# Antibody Fv variants against the KRAB domain of human zinc finger protein 92 homolog

Target, the KRAB domain of human zinc finger protein 92 homolog (residues unprefixed): VSFEDVSVYFTKTEWKLLDLRQKVLYKRVMLENYSHLVSLGFSFSKPHLISQLERGEGPWVADIPRTWATAG

Starting Fv (heavy chain H: and light chain L:, each numbered sequentially): VH: QVQLVESGGGVVRPGRSLRLSCAASGFTISTSYMNWVRQAPGKGLEWVAYISDYSYDTYYRDSVKGRFTISRDDSKNTLYLQMNSLRTEDTAVYYCARENLFNPPPGGDDDDGNVWGLGTTVTVSS VL: DIVMTQSPLSLSVTPGEPASISCRSSQSLLNSDDIIYLDWYLQKPGHSPQLLIYLNMLRESGVPDRFSGSGSGTEYTLKISRVEAEDVGVYYCMQTLRFPYTFGQGTKLEIK

Computed backbone of the complex, before any changes:
Amino acid sequence: VSFEDVSVYFTKTEWKLLDLRQKVLYKRVMLENYSHLVSLGFSFSKPHLISQLERGEGPWVADIPRTWATAG
Amino acid sequence: QVQLVESGGGVVRPGRSLRLSCAASGFTISTSYMNWVRQAPGKGLEWVAYISDYSYDTYYRDSVKGRFTISRDDSKNTLYLQMNSLRTEDTAVYYCARENLFNPPPGGDDDDGNVWGLGTTVTVSS
Amino acid sequence: DIVMTQSPLSLSVTPGEPASISCRSSQSLLNSDDIIYLDWYLQKPGHSPQLLIYLNMLRESGVPDRFSGSGSGTEYTLKISRVEAEDVGVYYCMQTLRFPYTFGQGTKLEIK
Repeated sequence: VSFEDVSVYFTKTEWKLLDLRQKVLYKRVMLENYSHLVSLGFSFSKPHLISQLERGEGPWVADIPRTWATAG
Repeated sequence: QVQLVESGGGVVRPGRSLRLSCAASGFTISTSYMNWVRQAPGKGLEWVAYISDYSYDTYYRDSVKGRFTISRDDSKNTLYLQMNSLRTEDTAVYYCARENLFNPPPGGDDDDGNVWGLGTTVTVSS
Repeated sequence: DIVMTQSPLSLSVTPGEPASISCRSSQSLLNSDDIIYLDWYLQKPGHSPQLLIYLNMLRESGVPDRFSGSGSGTEYTLKISRVEAEDVGVYYCMQTLRFPYTFGQGTKLEIK
């Protein structure tokens, strides 16, 4: 089990649609999931998302325009 | 019944040291973000120090940097504040407090919110 | 450091009447996560502080709904819709956006 197995990510646009209680719930759940994995003895470096949440940084990934996605 | 109980306060002369303890019950201190906050007699609240969860990030107000050390012993579920080179301006009631990291949704009723101890008094006088 | 300035520093209120306490910050408390990092505490005489409102608008469990928080930018307000005798004490705002965390100087509420 990895942190990524229990993670949900938002784009900036999606994050803006969340109300305050939804934002707080997301932060609580993600920080609790990380804390539980550490307490169970899983050893891994602190995920970038957890560092963002602890610093109060916006926990989103970049929005990708649909027309851009086919360049590869 | 989440509880924080401070101890270790006392009367000391300037330049001496004290170690404050904050025993936690009803929750695991290593999964919480903890603070020390002080209040001089007749004055307002003043933040002193912070320690994060398992990552052990620590921060201090400038006036105590280099003199005070926040730490915890997870096996004893206890937070500490080591106070060296005490000055008269450090005289205060010292509280330990848990940040409300695990706040429940509205309408929830549990013990994972903000918690403060009753305080322990430090008096630094010659 | 973010300076927190409260007004008034004291007020006397007739029981049953509303009260309003202001807190001004030296910079915006809105973070990049769109959350305002401003808490309100009450310290009743002889007691340790207790959290009333966190993140500007969320009421801590067990806090009566006559307490509410609002504000944006650099100005924030705690309102008590109907003051009761048990509301006596000193109210503090506190920012947790950046270290060092800082409190306002306190507002003493008394009953007339």

All structures and binding effects described here were predicted by computation, and none was measured.

1. The first mutation was H:Asp53Leu in CDR-H2. The starting Fv could not be placed reliably on the target, so the aspartate had no assignable contacts. Predicted binding was stronger, and the variant became the incumbent. The leucine lay against Tyr34, suggesting that this aromatic patch on a target helix suited a nonpolar side chain better than a carboxylate, which is costly to strip of water.

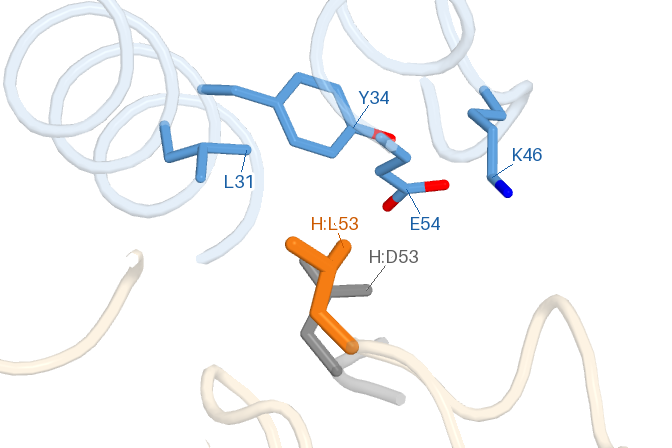
H:Asp53Leu with target Leu31, Tyr34, Lys46 and Glu54, showing the old side chain in gray, the new one in orange and target residues in blue. Each close-up shows one of several predicted models, with close polar atoms joined by dashes; the text counts only contacts that most of the models share.

2. H:Pro105Gly replaced a CDR-H3 proline that only grazed Glu32. The variant was superior by the score and was carried forward. The glycine merely brushed Arg21, but CDR-L1 gained contacts: L:Asn31 and L:Ser32 hydrogen-bonded to the backbone of Arg55 and Gly58, respectively, and L:Tyr37 met Gly56. Some heavy-chain packing at Val24, Tyr34 and Ser35 was lost. Added loop flexibility may have let the whole Fv settle differently.

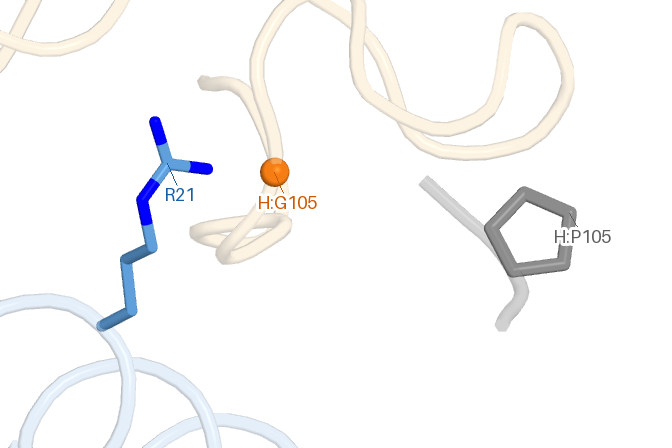
H:Pro105Gly with target Arg21, the old binder superposed on the new pose.

3. H:Asn103Tyr put an aromatic ring at a CDR-H3 position in marginal contact with Arg28. The predicted effect was neutral, and the incumbent stayed. The tyrosine engaged Arg28 no more than the asparagine had. Heavy-chain packing gained at Leu31, Tyr34 and Ser35 may have been offset by CDR-L1 contacts lost at Lys27, Arg55 and Gly58.

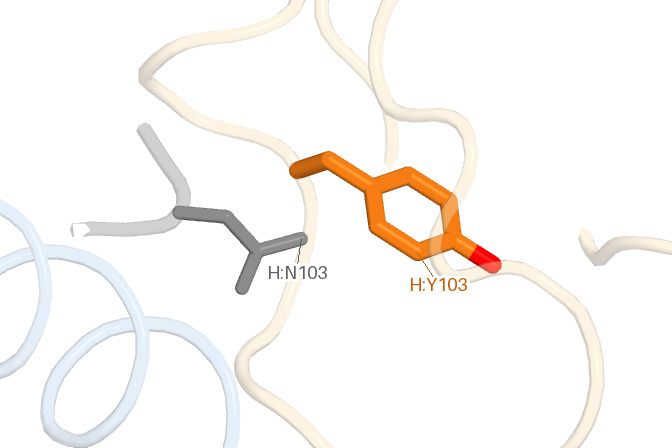
H:Asn103Tyr, the old binder superposed on the new pose, with no target residue near enough to draw.

4. H:Pro106Trp exchanged a CDR-H3 proline at the fringe of Arg21 for a bulky indole. Predicted binding was weaker, and the proline was kept. The tryptophan lay against Arg21, Gln22 and Leu25, but H:Tyr56 and L:Asn31 lost their hydrogen bonds to the backbone of Phe44 and Arg55, and L:Asp33 left Trp15. Accommodating the ring probably cost more across the interface than the new packing returned.

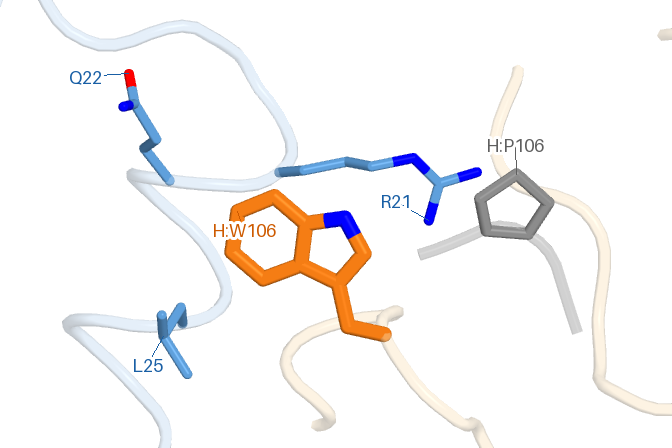
H:Pro106Trp with target Arg21, Gln22 and Leu25, the old binder superposed on the new pose.

5. L:Asn31Gly removed a CDR-L1 side chain that rested on Gly56 and hydrogen-bonded to the backbone of Arg55 and Gly56. By the model, the variant was more likely to bind, and it became the incumbent. The glycine made little contact with Gly56, but neighboring L:Ser32 gained a backbone-to-backbone hydrogen bond to that residue. Glycine's small size and conformational freedom may have helped the two main chains pair directly.

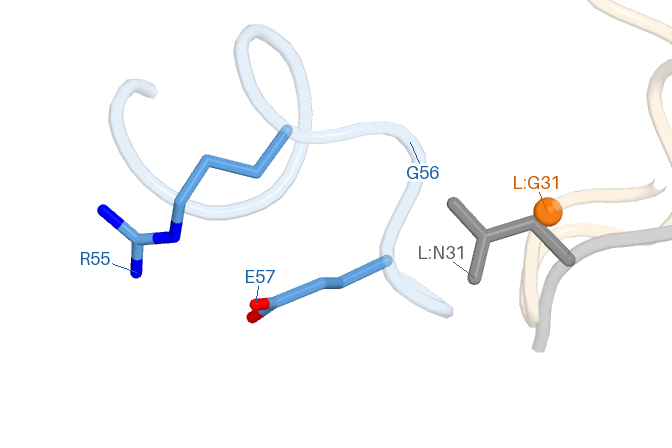
L:Asn31Gly with target Arg55, Gly56 and Glu57.

6. L:Met57Trp enlarged a CDR-L2 residue that sat against Leu20. The variant was level with the incumbent by the score and was not adopted. The tryptophan also sat against Leu20 and found no further partner, so its extra surface apparently added little. Elsewhere, H:Tyr56 took over from H:Leu53 at Tyr34.

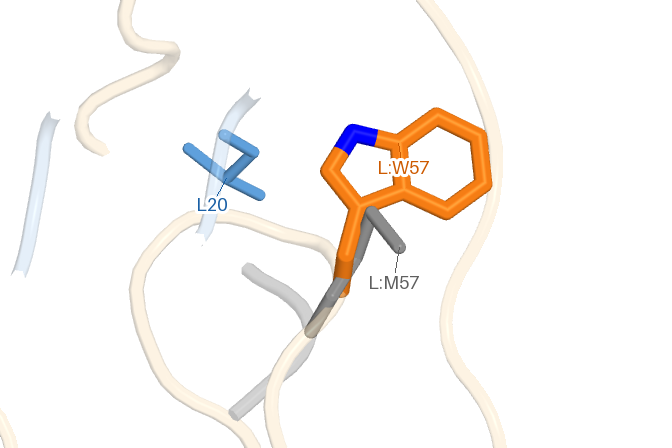
L:Met57Trp with target Leu20.

7. H:Tyr33Ala truncated a CDR-H1 tyrosine that both lay against Glu54 and hydrogen-bonded to it. The predicted effect was negative, so the tyrosine stayed. The alanine had no persistent target contact; H:Leu53 also left Tyr34, and H:Phe102 left Val24 and Lys27. New hydrogen bonds to Ser35 did not compensate. The tyrosine probably served as an anchor, with a reach and a hydroxyl that a methyl group could not supply.

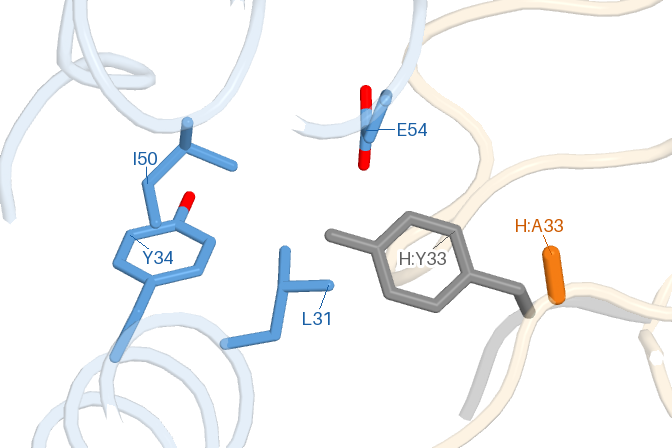
H:Tyr33Ala with target Leu31, Tyr34, Ile50 and Glu54.

8. L:Met57Asp placed a negative charge where methionine met Leu20. Predicted binding was essentially unchanged, and methionine was retained. The aspartate scarcely reached Leu20, while H:Tyr56 gained a hydrogen bond to Tyr34 and the H:Pro104 backbone gained one to Arg21. Taken with round 6, this suggested that packing from L:57 contributed little or was easily compensated.

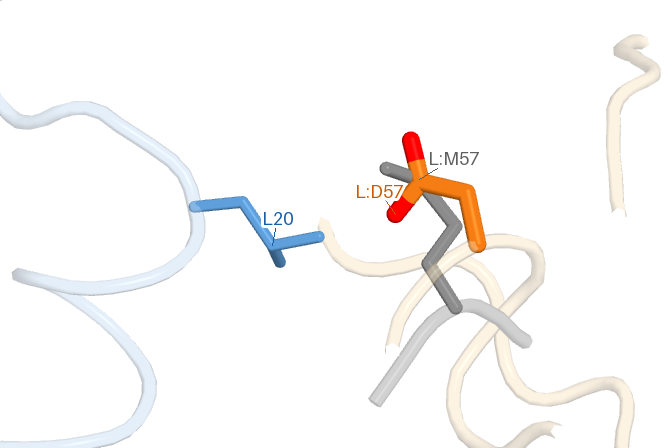
L:Met57Asp with target Leu20.

9. H:Tyr56His substituted a smaller ring for the CDR-H2 tyrosine lying along Lys46. The variant was about as likely to bind, by the model, and the incumbent stood. The histidine kept the Lys46 contact, added packing with Ser45 and hydrogen-bonded to Tyr34. Either polar aromatic ring seemed acceptable here, although the contacts did not explain why the additions brought no benefit.

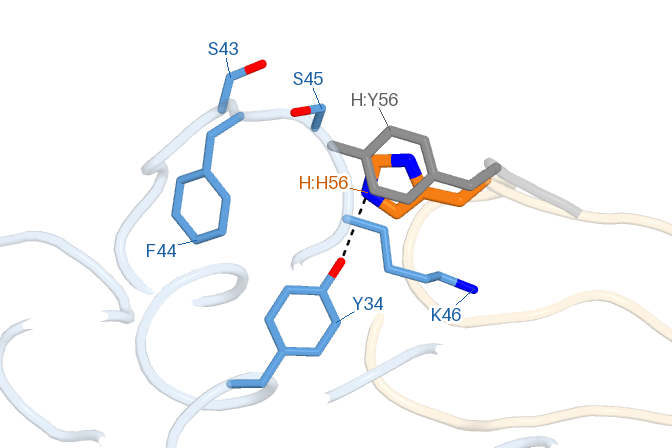
H:Tyr56His with target Tyr34, Ser43, Phe44, Ser45 and Lys46.

10. H:Thr31Trp replaced a CDR-H1 threonine in contact with Ser35. The score did not clearly separate the variant from the incumbent, which was kept. The tryptophan spread over Ser35, His36 and Ser39, while H:Phe102 shifted from Val24 and Lys27 to Leu53 and Glu54, and H:Leu53 left Tyr34. The larger ring appeared to redistribute packing without improving the overall fit.

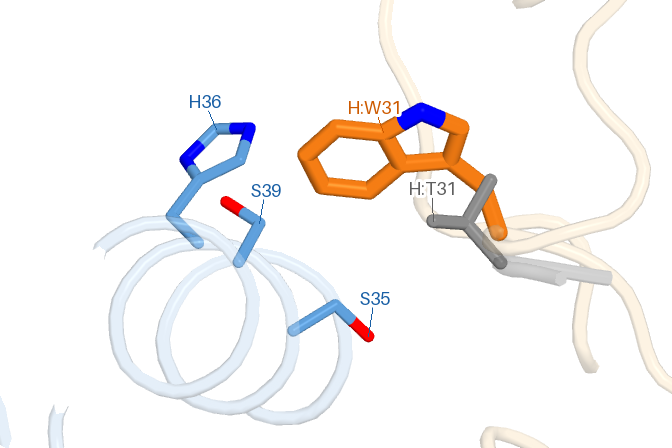
H:Thr31Trp with target Ser35, His36 and Ser39, the old binder superposed on the new pose.

11. L:Leu58Val shortened a CDR-L2 side chain nestled against Arg21 and Val24. This variant was inferior by the score and was set aside. The valine lost both contacts and only skimmed Leu20, and H:Phe102 withdrew from Val24 and Arg28. Because both side chains are nonpolar, the likely cause was shape: valine branches nearer the backbone and apparently could not reach this face of the helix.

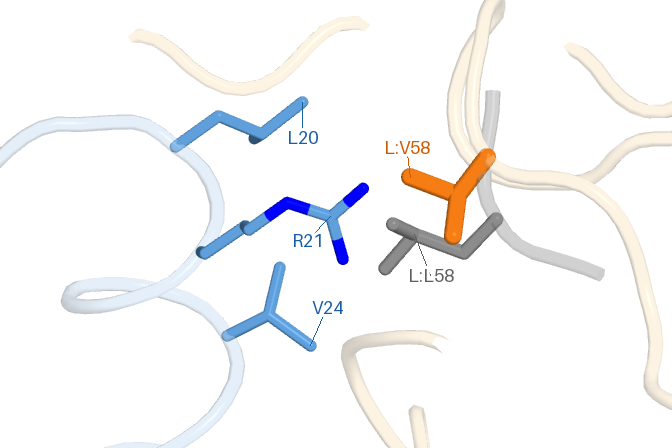
L:Leu58Val with target Leu20, Arg21 and Val24.

12. L:Ile35Gln introduced an amide where a CDR-L1 isoleucine contacted Leu20, Lys23 and Lys27. The model rated the variant less likely to bind, and isoleucine was kept. The glutamine still met Leu20 and Lys23 and now hydrogen-bonded to Lys27, but H:Phe102 moved off Val24, Lys27 and Arg28. Leucine and the hydrocarbon stems of lysines can form a largely nonpolar surface, which may have favored isoleucine despite the new hydrogen bond.

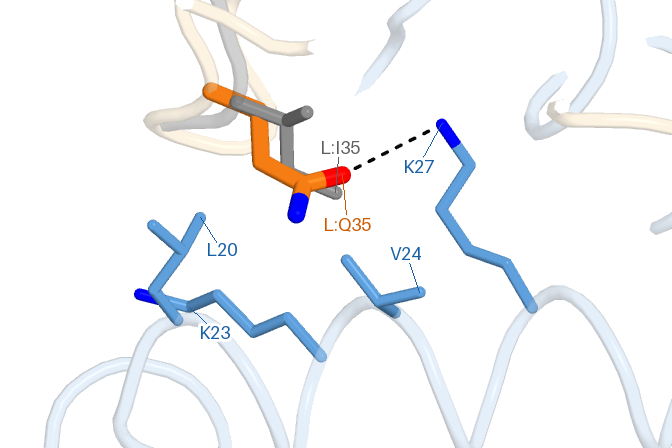
L:Ile35Gln with target Leu20, Lys23, Val24 and Lys27.

13. This round combined H:Thr31Trp, H:Ser52Gln and H:Phe102Ile. The threonine had contacted Ser35, the serine had grazed Lys46 and Glu54, and the phenylalanine had covered Val24, Lys27 and Arg28. The net predicted effect was negligible, and none of the mutations was retained. H:Trp31 met Ser39, H:Gln52 hydrogen-bonded to Lys46 and Glu54, and H:Ile102 lay against Leu31. The polar gains may have balanced the lost aromatic packing, but the individual effects could not be separated.

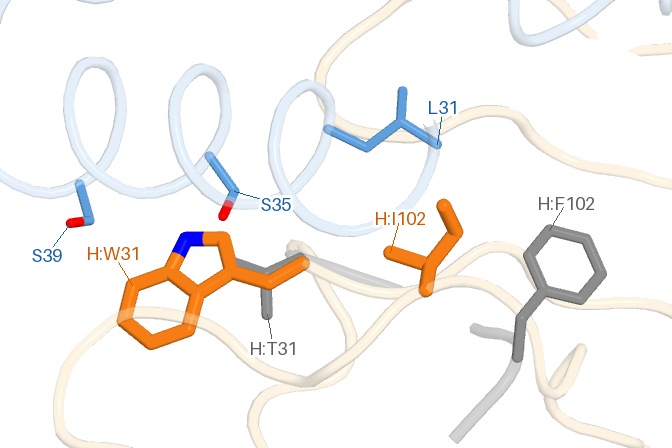
H:Phe102Ile and H:Thr31Trp with target Leu31, Ser35 and Ser39, the old binder superposed on the new pose.

14. H:Thr31Pro, H:Leu101Lys and H:Phe102Tyr were made together. In the incumbent, the threonine met Ser35, the leucine lightly touched Arg28, and the phenylalanine lay across Val24, Lys27 and Arg28. The predicted effect was positive, and all three were carried forward. H:Pro31 only brushed Ser35, H:Lys101 had no stable target partner, and H:Tyr102 rested on Lys27 and Leu31. In CDR-H2, H:Tyr54 gained a hydrogen bond to Ser35 and H:Tyr56 gained one to Tyr34, although L:Leu58 left Val24. The benefit may have come from this reseating of the heavy chain and could not be assigned to any single mutation.

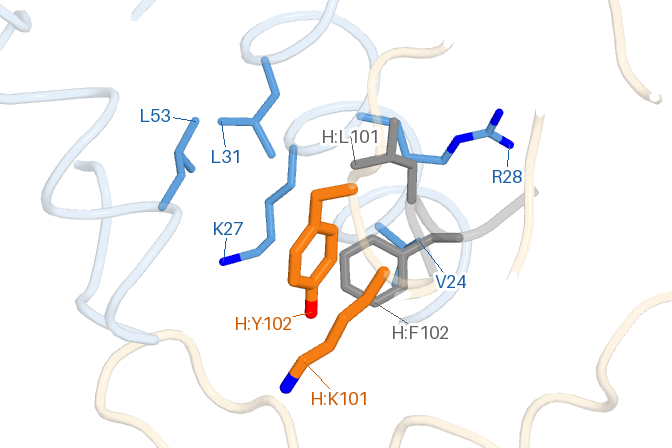
H:Phe102Tyr and H:Leu101Lys with target Val24, Lys27, Arg28, Leu31 and Leu53, the old binder superposed on the new pose.

15. H:Tyr54Phe removed the hydroxyl from a tyrosine that hydrogen-bonded to the side chain and backbone of Ser35 and lay against Ser35 and Val38. Predicted binding held steady, and the incumbent remained. The phenylalanine covered Tyr34, Ser35 and Val38 without those bonds. Elsewhere, H:Lys101 bonded to the Glu54 backbone and H:Asp112 lost its salt bridge to Arg28. The hydroxyl seemed dispensable, perhaps because its bonds to the target merely replaced bonds to water.

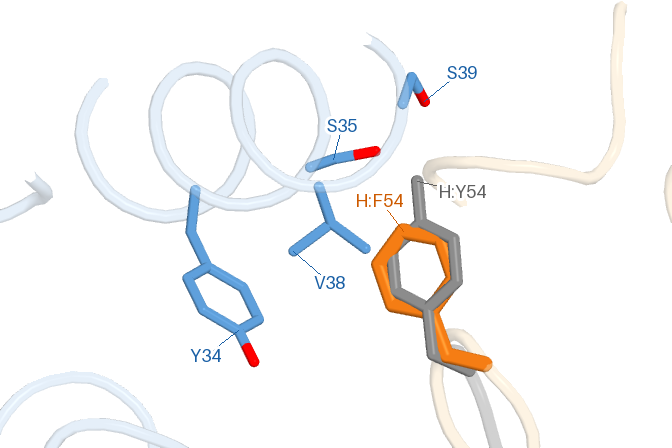
H:Tyr54Phe with target Tyr34, Ser35, Val38 and Ser39.

16. L:Leu97Val trimmed a CDR-L3 residue in glancing contact with Arg55. By the score the two designs were comparable, so leucine stayed. The valine was just as peripheral to Arg55. In contrast to the same substitution at L:58, there was probably little packing to lose.

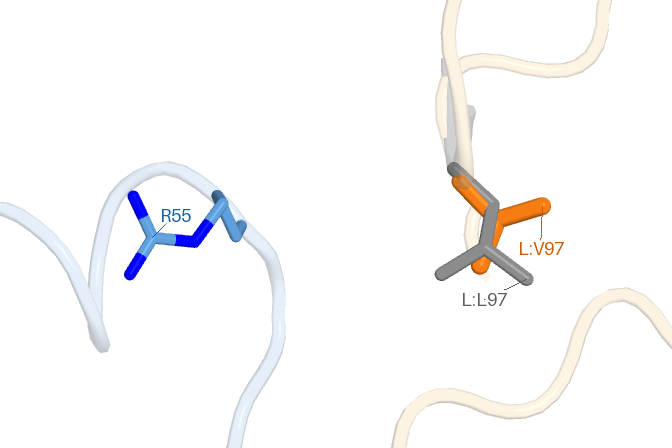
L:Leu97Val with target Arg55.

17. L:Met57Leu exchanged the methionine on Leu20 for a branched side chain of similar size. The model found binding neither more nor less likely, and the mutation was not kept. The leucine preserved the Leu20 contact. With tryptophan and aspartate also tolerated on an earlier incumbent, this position appeared largely indifferent to side-chain chemistry.

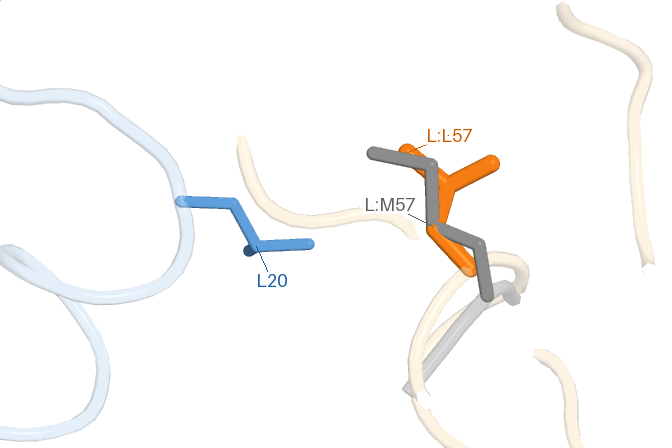
L:Met57Leu with target Leu20.

18. H:Ser52Gln, H:Tyr54Arg and L:Ser32Gln were introduced at once. H:Ser52 had skirted Lys46 and Glu54, H:Tyr54 had engaged Ser35 and Val38, and L:Ser32 had hydrogen-bonded to the backbone of Gly56 and Gly58. No appreciable change in binding was predicted, and the incumbent stood. H:Gln52 hydrogen-bonded to Lys46, H:Arg54 retained only Val38, and H:Tyr56 left Tyr34. L:Gln32 traded the Gly58 bond for packing with Glu57 but kept the main-chain bond to Gly56. Gains and losses plausibly canceled.

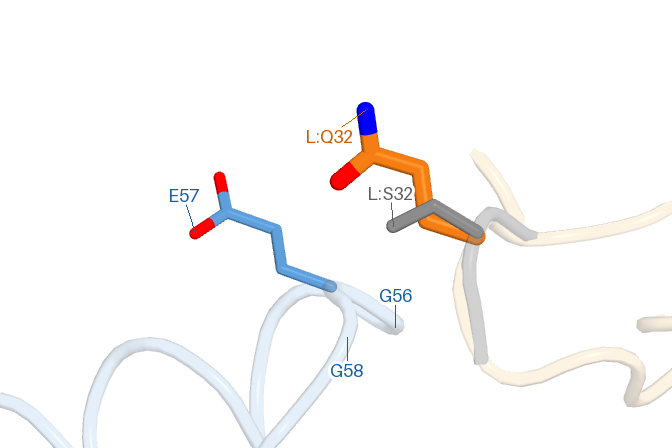
L:Ser32Gln with target Gly56, Glu57 and Gly58.

The best design overall was the incumbent from round 14, carrying H:Thr31Pro, H:Asp53Leu, H:Leu101Lys, H:Phe102Tyr, H:Pro105Gly and L:Asn31Gly. It was far superior to the starting Fv by the score, and its interface was predicted with moderate confidence.

Final Fv: VH: QVQLVESGGGVVRPGRSLRLSCAASGFTISPSYMNWVRQAPGKGLEWVAYISLYSYDTYYRDSVKGRFTISRDDSKNTLYLQMNSLRTEDTAVYYCARENKYNPGPGGDDDDGNVWGLGTTVTVSS VL: DIVMTQSPLSLSVTPGEPASISCRSSQSLLGSDDIIYLDWYLQKPGHSPQLLIYLNMLRESGVPDRFSGSGSGTEYTLKISRVEAEDVGVYYCMQTLRFPYTFGQGTKLEIK

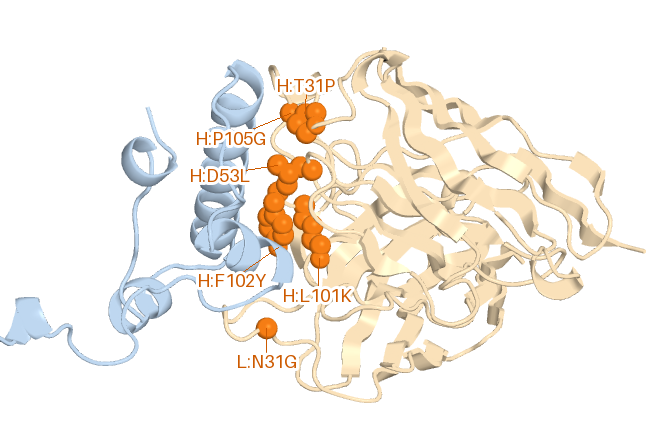
The final complex, with the target in pale blue, the binder in pale orange and side chains that differ from the start as orange spheres.

The predictions favored a binder that covered the helical surface from Leu20 to Val38 while also holding the target loops around Lys46 and Gly56. On the light chain, this meant nonpolar side chains of sufficient reach: L:Ile35 against Leu20 and Lys23, and L:Leu58 against Leu20 and Arg21. On the heavy chain, it meant leucine rather than aspartate at H:53, beside Tyr34, and a tyrosine at H:33 able to hydrogen-bond to Glu54. Glycine was favored at H:105 and L:31, probably because it helped CDR-L1 meet the target backbone around Gly56.

The modeled interface also drew on rings, with H:Tyr54, H:Tyr56, H:Tyr102 and H:Pro104 lining the stretch from Lys27 to Val38. Acidic residues answered the target's basic ones, pairing H:Asp57 with Lys46, H:Asp112 with Arg28, L:Asp33 with Lys27 and L:Asp34 with Lys16, although no round mutated these aspartates. Position L:57 accepted varied chemistry, and the hydroxyl at H:54 was optional. The predictions disfavored truncating H:Tyr33, shortening L:Leu58, making L:Ile35 polar and placing tryptophan at H:106. Larger aromatic rings at H:31, H:103 and L:57 brought no predicted gain, so added bulk or local contact alone was a poor guide to how the whole interface fared.